The target is methylated-DNA--[protein]-cysteine S-methyltransferase, a protein of the family that repairs alkylated DNA.

Target sequence: MAEQHPQFFSYVYRLVSQVPKGKVVTYGQVAALLGAPRAARAVGTALRYLPPPLSRSVPWQRVINSSGGISIRGDVFRVDEQRLVLENEGIEFSRSGKVDLKKYQWTGPKQKIKTPRWAEW

The site is a mostly helical surface with several prolines, and the binder is a nanobody. Numbering runs sequentially along each chain, with no antibody scheme.

Starting nanobody: QVQLVESGGGMVQPGGSLRLSCAASGFTVSKSIMSWVRRAPGKGPEWVSVIDFDEKLISYADSVEGRFTISRDNAKNTLYLQMNSLKPEDTALYYCARFNSNFSVATWYWGQGTQVTVSS

This is the structural model for those sequences.
């Protein structure tokens, strides 16, 4: 019987778990680091499906869009929570609600995560 | 075909121990996020523990941390839950669950469950 490679969402959680406090990554950056550079939307979907017990270990709040903004659309509670948590981690937001990616964007893990080939991306 | 078969449940007095097993077929446990979930009478499901495929992400519900240990045996393709210092509140139907995802959706695949009953 056929065994699937580990699922893409699981790799998203592992990579995001390595983002340090006080740093951010973009959805596209996560996708690229996992060898699926066109899968930024799937990164967002993975975070939406994050199993609740993993939310303490996987800092979903540190994933933002490429303009330095937090989610444009989602439930209002989650958007407010994300900014507050990031501010408590030492990240500053501009008056327009943006994070300066030059200052806060994480450069990536020291050791690359080995990933399977993503046959459909 | 994916199957999850839980075993090891039973009746035990408070303070006792049980070890639950989840025999998996149709997929590789060590390449999956796996979980134990319990459902007490009249209550909804409660996450007990989660283990990722390389064991770097392990989490427990606050109510069981320090008493329960999730583990796996890759050679037997089996997930375990060691339950120590059991309390009446731990009485529940315990399910083994596998996280299954693609690029668009995720679902959890559940076994049939094994009953754990603590005390009188």
């Amino acid at each position: 019987m056929a065994e699937q490679h580990p699922q893409f969402f699981s790799y998203v959680y592992r990579l995001v778990s390595q983002v340090p406090k006080g740093k951010v990554v973009t959805y596209g950056q996560v996708a690229a680091l996992l060898g699926a550079p066109r899968a930024a939307r799937a990164v967002g979907t993975a975070l939406r499906y994050l199993p609740p017990p993993l939310s303490r270990s996987v800092p979903w709040q540190r994933v933002i869009n490429s303009s330095g903004g937090i989610s444009i659309r989602g439930d209002v509670f989650r958007v407010d929570e994300q900014r507050l948590v990031l501010e408590n981690e030492g990240i500053e937001f501009s008056r327009s609600g943006k994070v300066d990616l030059k200052k806060y964007q994480w450069t990536g893990p020291k050791q690359k995560i080995k990933t399977p080939r993503w046959a459909e991306w | 075909q994916v199957q999850l078969v839980e075993s090891g449940g039973g009746m035990v007095q408070p303070g006792g121990s049980l070890r639950l097993s989840c025999a998996a077929s149709g997929f590789t446990v060590s390449k999956s996020i796996m979980s134990w979930v319990r459902r007490a009478p009249g209550k909804g499901p409660e996450w007990v523990s989660v283990i990722d495929f390389d064991e770097k992400l392990i989490s427990y519900a606050d109510s069981v941390e320090g008493r329960f240990t999730i583990s796996r045996d890759n050679a037997k393709n089996t997930l375990y839950l060691q339950m120590n210092s059991l309390k009446p509140e731990d009485t529940a139907l315990y399910y083994c669950a596998r996280f299954n995802s693609n690029f668009s959706v995720a679902t959890w695949y559940w076994g049939q469950g094994t009953q754990v009953t603590v005390s009188s």

At the start, the binder's CDR1 and CDR2 meet the target helix carrying S10, Y13 and R14. CDR2 and framework residues cover the target stretch from P52 to R56, while CDR3 reaches target F9, A42, Y49 and P51. All structures and binding effects here are predicted by computation, and none is measured in a laboratory. Each step modifies the running best, initially the starting nanobody, and is compared with it.

## Step 1: T28H, D54Q

Binder T28 makes a backbone hydrogen bond with target E3, and binder D54 forms a salt bridge with target R14. With both replaced, the design scores about level and is not kept. H28 has no steady contact, while Q54 hydrogen-bonds to R14, which may compensate for the lost charge pair.

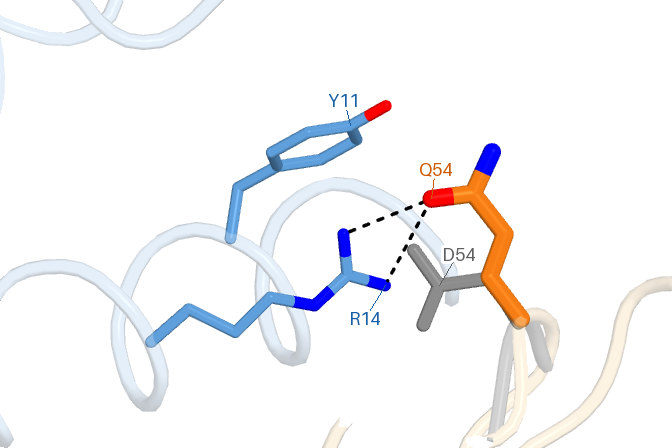
D54Q near target Y11 and R14, with the old binder laid onto the new pose (old side chain gray, new orange, target residues blue). These views use one predicted model apiece and draw its polar contacts as dashes; only those that persist from model to model count as bonds in the text.

## Step 2: T28H, F99T, N102F, V105R

T28H returns with three CDR3 replacements. Binder F99 rests against target F9, Y13 and P51, while N102 grazes target F9 and V105 grazes target F9 and Y49. The modelled interaction gets weaker. The pose shifts and T99 only brushes P51, although F102 meets target Q4 and R105 makes a backbone hydrogen bond with Y49. Lost hydrophobic bulk at 99 is a plausible cause, but is not isolated.

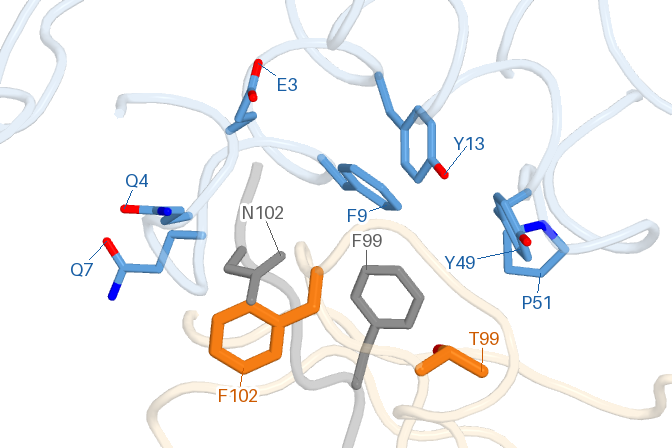
N102F and F99T with target Q4, F9, Y13 and P51.

## Step 3: I33Q, V105L

Binder I33, in CDR1, lies against target S10 and Y13, and V105 skims target F9 and Y49. This variant scores far below the running best. No reliable pose emerges, so contacts cannot explain the drop. Polar glutamine may suit the Y13 ring poorly, though the larger L105 could also contribute.

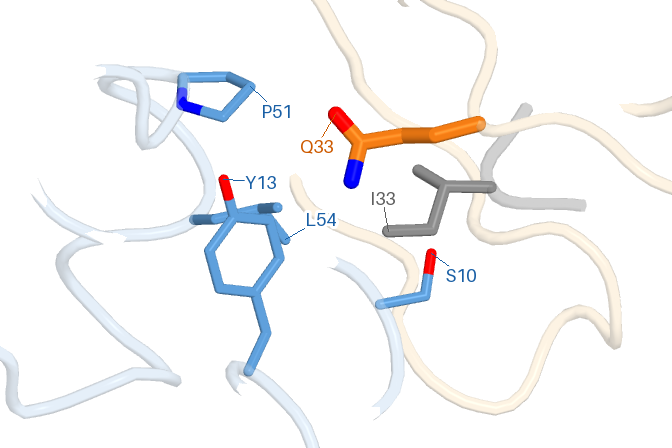
I33Q with target S10, Y13, P51 and L54.

## Step 4: D54E, L57Y

In the binder's CDR2, D54 pairs with target R14 and L57 leans on target Y13. The replacements are predicted to destabilize the complex. E54 keeps the salt bridge, but Y57 leaves Y13 to touch target S57 and hydrogen-bond to target S17. Binder F103 also loses target W121. The new polar contact may be a poor trade for leucine's hydrophobic packing.

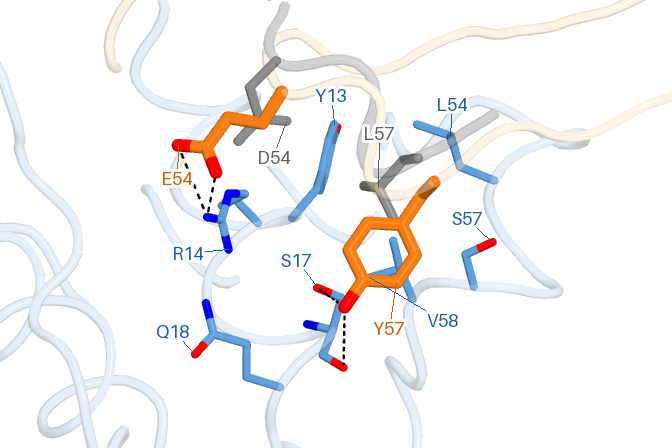
L57Y and D54E with target Y13, R14, S17 and S57.

## Step 5: K31D

Binder K31, in CDR1, only brushes target P6. Reversing its charge leaves the modelled interaction about the same, and the running best stands. D31 makes glancing contact with target E3, Q4 and Q7, probably too loosely for the charge to matter.

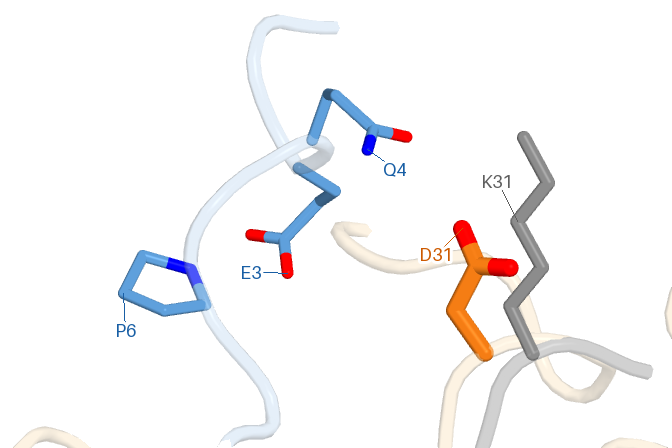
K31D with target E3, Q4 and P6.

## Step 6: N102T, V105G

Both binder residues graze target F9, and V105 also skims target Y49. The variant scores level with the running best and is set aside. T102 lightly touches target Q4 and F9, and G105 target F9 and T45, suggesting that neither original side chain bears much load.

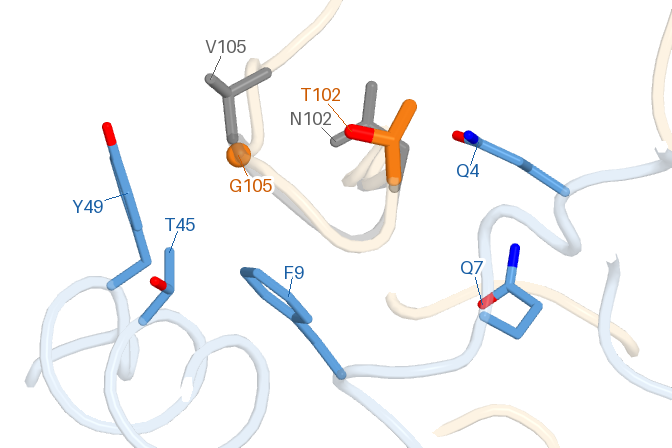
N102T and V105G with target Q4, F9, T45 and Y49.

## Step 7: S101L

Binder S101, in CDR3, sits against target F9. With leucine here, the nanobody is expected to be a weaker binder. L101 still meets F9, but the pose moves: binder I33 loses target S10 and Y13, and binder F103 loses target F8. The larger side chain seems to lever its neighbours off the helix.

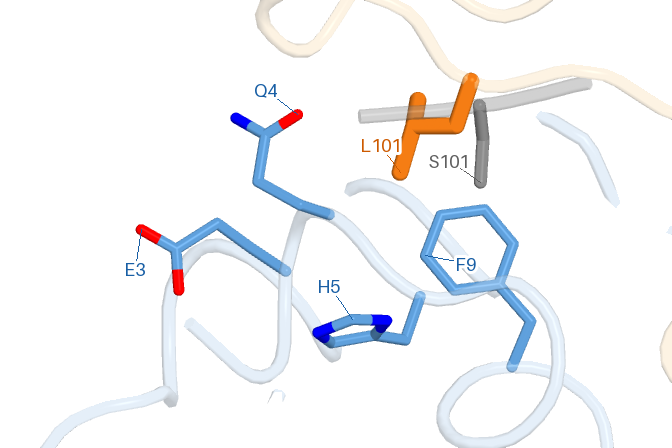
S101L near target Q4, H5 and F9, with the old binder laid onto the new pose.

## Step 8: D54N, R98K, N100F, S101K

Binder D54 pairs with target R14, and S101 contacts target F9. Binder R98 and N100 graze target Q7, with R98 also near target E3. Together the replacements are predicted to destabilize the complex greatly, and the binder cannot be placed reliably. Crowding at 101 would fit step 7, but any of the four may contribute.

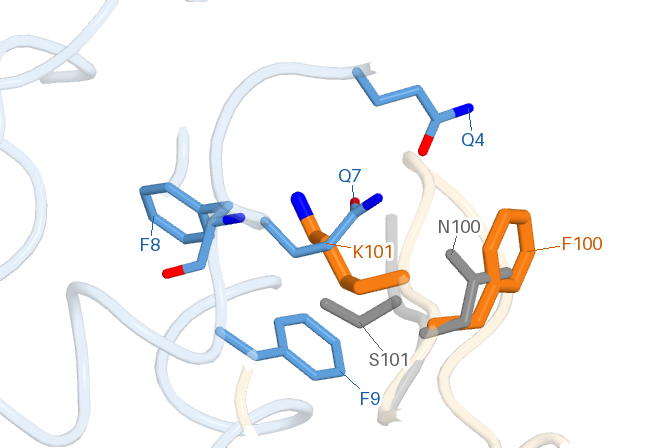
S101K and N100F near target Q7, F8 and F9, with the variant laid onto the earlier design's pose.

## Step 9: F103M

Binder F103, in CDR3, nestles among target F8, A42, W118 and W121. Methionine scores about the same, so F103 stays. M103 reaches the same partners, suggesting that this hydrophobic patch does not require an aromatic ring.

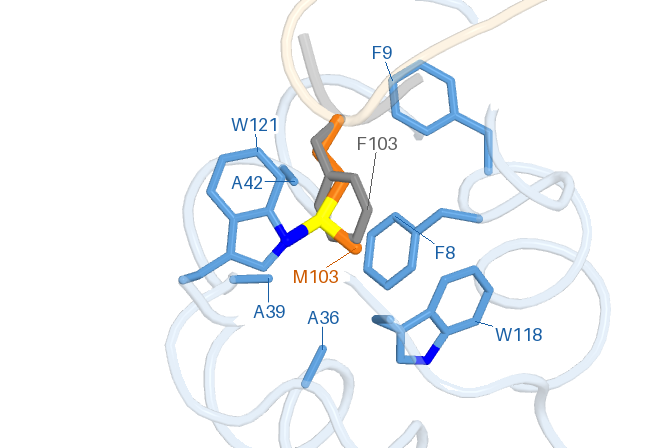
F103M with target F8, A42, W118 and W121.

## Step 10: L57Y, N102L

Binder L57 rests on target Y13, while N102 has only a light touch on target F9. The modelled interaction gets much weaker, leaving no dependable pose to inspect. L57Y is shared with step 4, which casts suspicion on the tyrosine without isolating it.

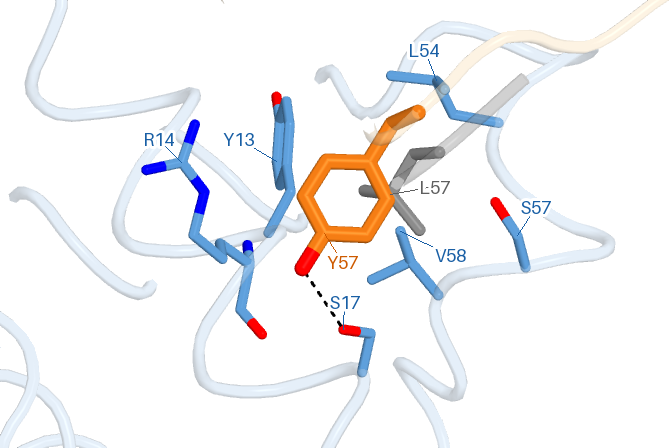
L57Y with target Y13, R14, S17 and L54.

## Step 11: L57Y, S59T, F103L, S104T

Binder L57 contacts target Y13, and S59 hydrogen-bonds to target R56 and the P53 backbone. Binder F103 occupies its hydrophobic patch, and S104 skims target F9, T45 and Y49. A much weaker binder is expected from this combination. Its placement is uncertain, so the cause stays open, though Y57 again accompanies a loss.

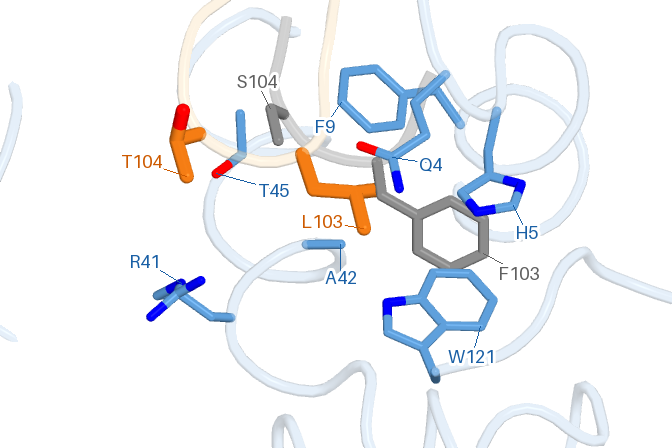
F103L and S104T with target F9, A42, T45 and W121.

## Step 12: T28N, F103Y

Binder T28 has its backbone hydrogen bond with target E3, and F103 touches target F8, A42, W118 and W121. Predicted stability hardly changes, and the start remains the running best. N28 has no lasting contact and Y103 keeps only F8 and W121, so both positions appear tolerant.

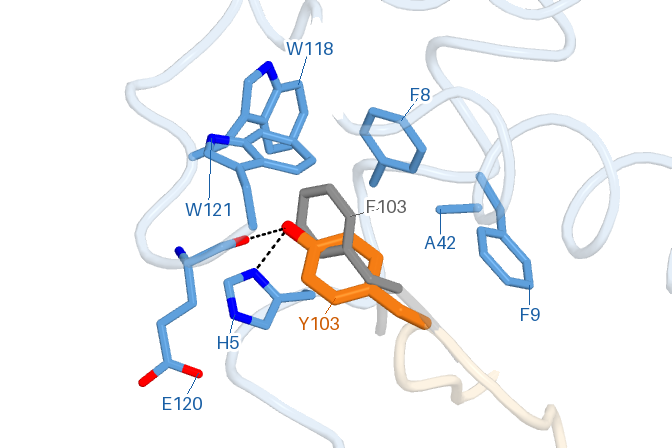
F103Y with target F8, A42, W118 and W121.

## Step 13: S32Y, V105G

Binder S32, in CDR1, has no steady partner, and V105 grazes target F9 and Y49. The variant scores above the running best, and both replacements carry forward. Y32 now lies against target P6, G105 brushes target T45 and Y49, and binder F103 loses target W118. Aromatic rings pack well on proline, and V105G was part of a neutral pair in step 6, so Y32 is the likelier source, though it is untested alone.

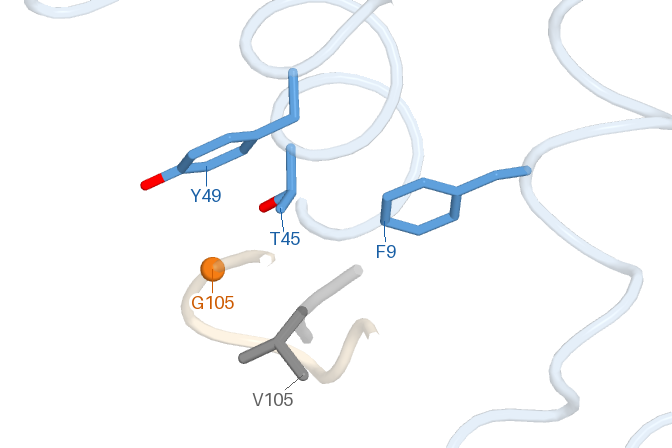
V105G with target F9, T45 and Y49.

## Step 14: K56F

In the new running best, binder K56 of CDR2 lies alongside target R14. The modelled interaction is about as strong with phenylalanine, which is not kept. F56 also rests on R14, suggesting that a ring and lysine's long chain serve similarly here.

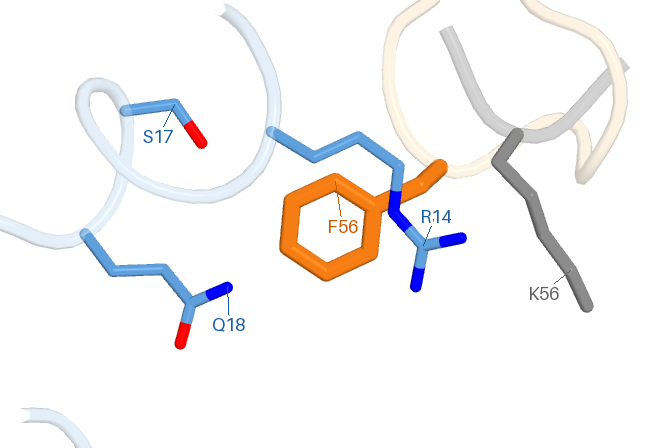
K56F with target R14, S17 and Q18.

## Step 15: K31D

Binder K31, now next to Y32, lightly touches target P6 and Q7. The replacement scores about level, leaving the running best unchanged. D31 only grazes Q7, so the position still looks peripheral.

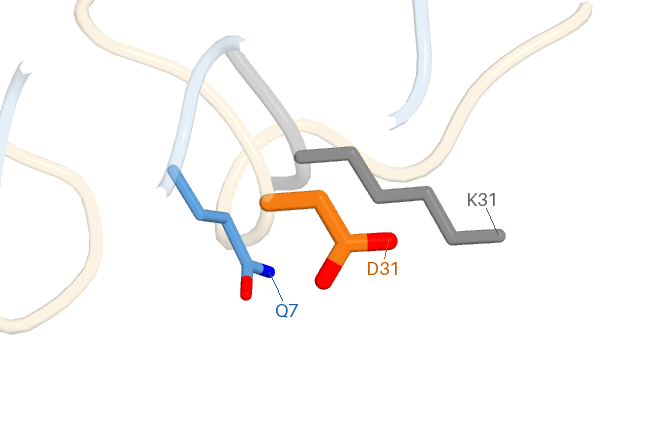
K31D with target Q7.

## Step 16: F99M

Binder F99 currently sits against target F9 and Y49. Methionine is predicted to stabilize the complex, and this variant becomes the running best. M99 keeps F9 and exchanges Y49 for target P51. A flexible hydrophobic chain may fit this space better than a rigid ring, while offering reach that the threonine of step 2 lacks.

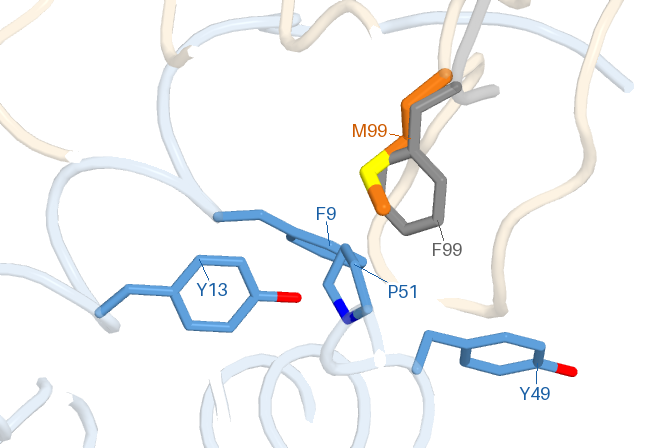
F99M with target F9, Y13, Y49 and P51.

## Step 17: F53Y, M99F, N100S, A106V

Binder F53 spans target Q7, S10, Y11 and R14, and M99 contacts target F9 and P51. Binder N100 grazes target M1 and E3, and A106 rests on target Y49. The result scores far below the running best. Y53 adds hydrogen bonds to Y11 and R14, and V106 gains F9. However, F99 lacks the P51 contact, binder D52 loses its salt bridge to R14, and binder F103 loses target F8. Undoing step 16 probably costs something, and Y53 may compete with D52 for the arginine.

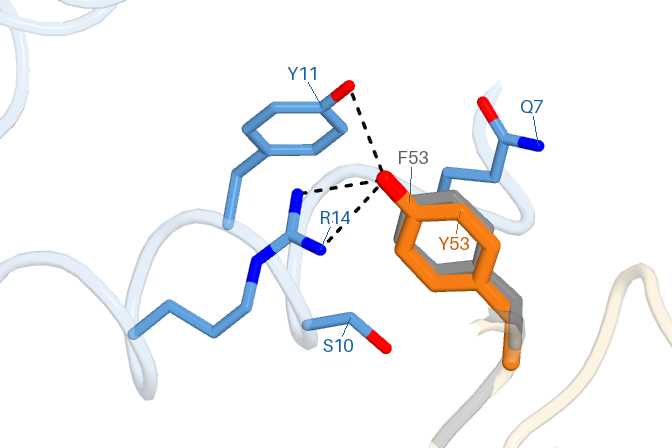
F53Y with target Q7, S10, Y11 and R14.

## Step 18: V29F, K31D, K56F, F103V

Binder V29 has no steady target contact, K31 skims target P6 and Q7, and K56 lies along target R14. Binder F103 touches target F8, A39, A42 and W121, with a backbone hydrogen bond to target T45. The modelled interaction gets stronger, and all four replacements are kept.

F29 still has no steady partner, D31 settles against P6 and hydrogen-bonds to Q7, and F56 stays on R14. V103 contacts target E3, R41 and A42 and retains the T45 bond. K31D and K56F were each neutral earlier, so the gain may come from F29, V103 or the combination.

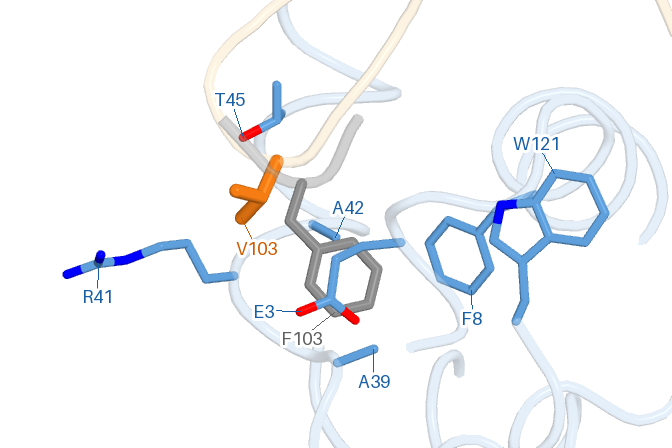
F103V with target E3, F8, R41, A42, T45 and W121.

## The best design

The step 18 variant is the best of the series. It carries V29F, K31D, S32Y, K56F, F99M, F103V and V105G, scores far above the start, and has a confidently predicted interface.

Final nanobody: QVQLVESGGGMVQPGGSLRLSCAASGFTFSDYIMSWVRRAPGKGPEWVSVIDFDEFLISYADSVEGRFTISRDNAKNTLYLQMNSLKPEDTALYYCARMNSNVSGATWYWGQGTQVTVSS

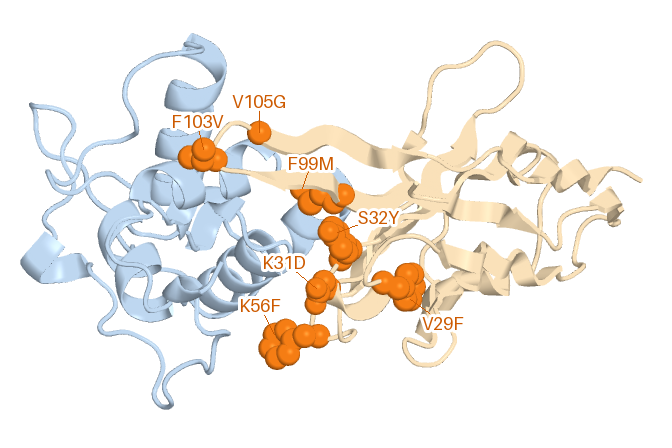
The whole final complex, with the target pale blue, the binder pale orange and side chains that differ from the start as orange spheres.

## What the target wants

The predictions favor hydrophobic cover along the target helix from F9 to R14, supplied by binder I33, F53, L57 and M99. Position 99 does best with flexible methionine, the only improvement isolated here, and position 101 favors small serine over leucine. An aromatic residue at binder 32, against target P6, probably helps. Binder W47, V50 and W108 cover the target's P51 to L54 stretch, though they are never varied.

Acidic side chains meet the target's arginines in the final model: binder D52 and D54 pair with R14, and binder D62 and E65 with R56. A neutral hydrogen-bonding residue may suffice at 54. Binder 103 accepts several hydrophobic or aromatic shapes, and 105 can do without a side chain.

The predictions disfavor bulk at binder 101. On the less direct evidence of combined replacements, they also disfavor glutamine at 33, tyrosine at 57 and a short polar residue at 99. Added hydrogen bonds do not appear to pay when existing packing or the D52 salt bridge is lost along the way.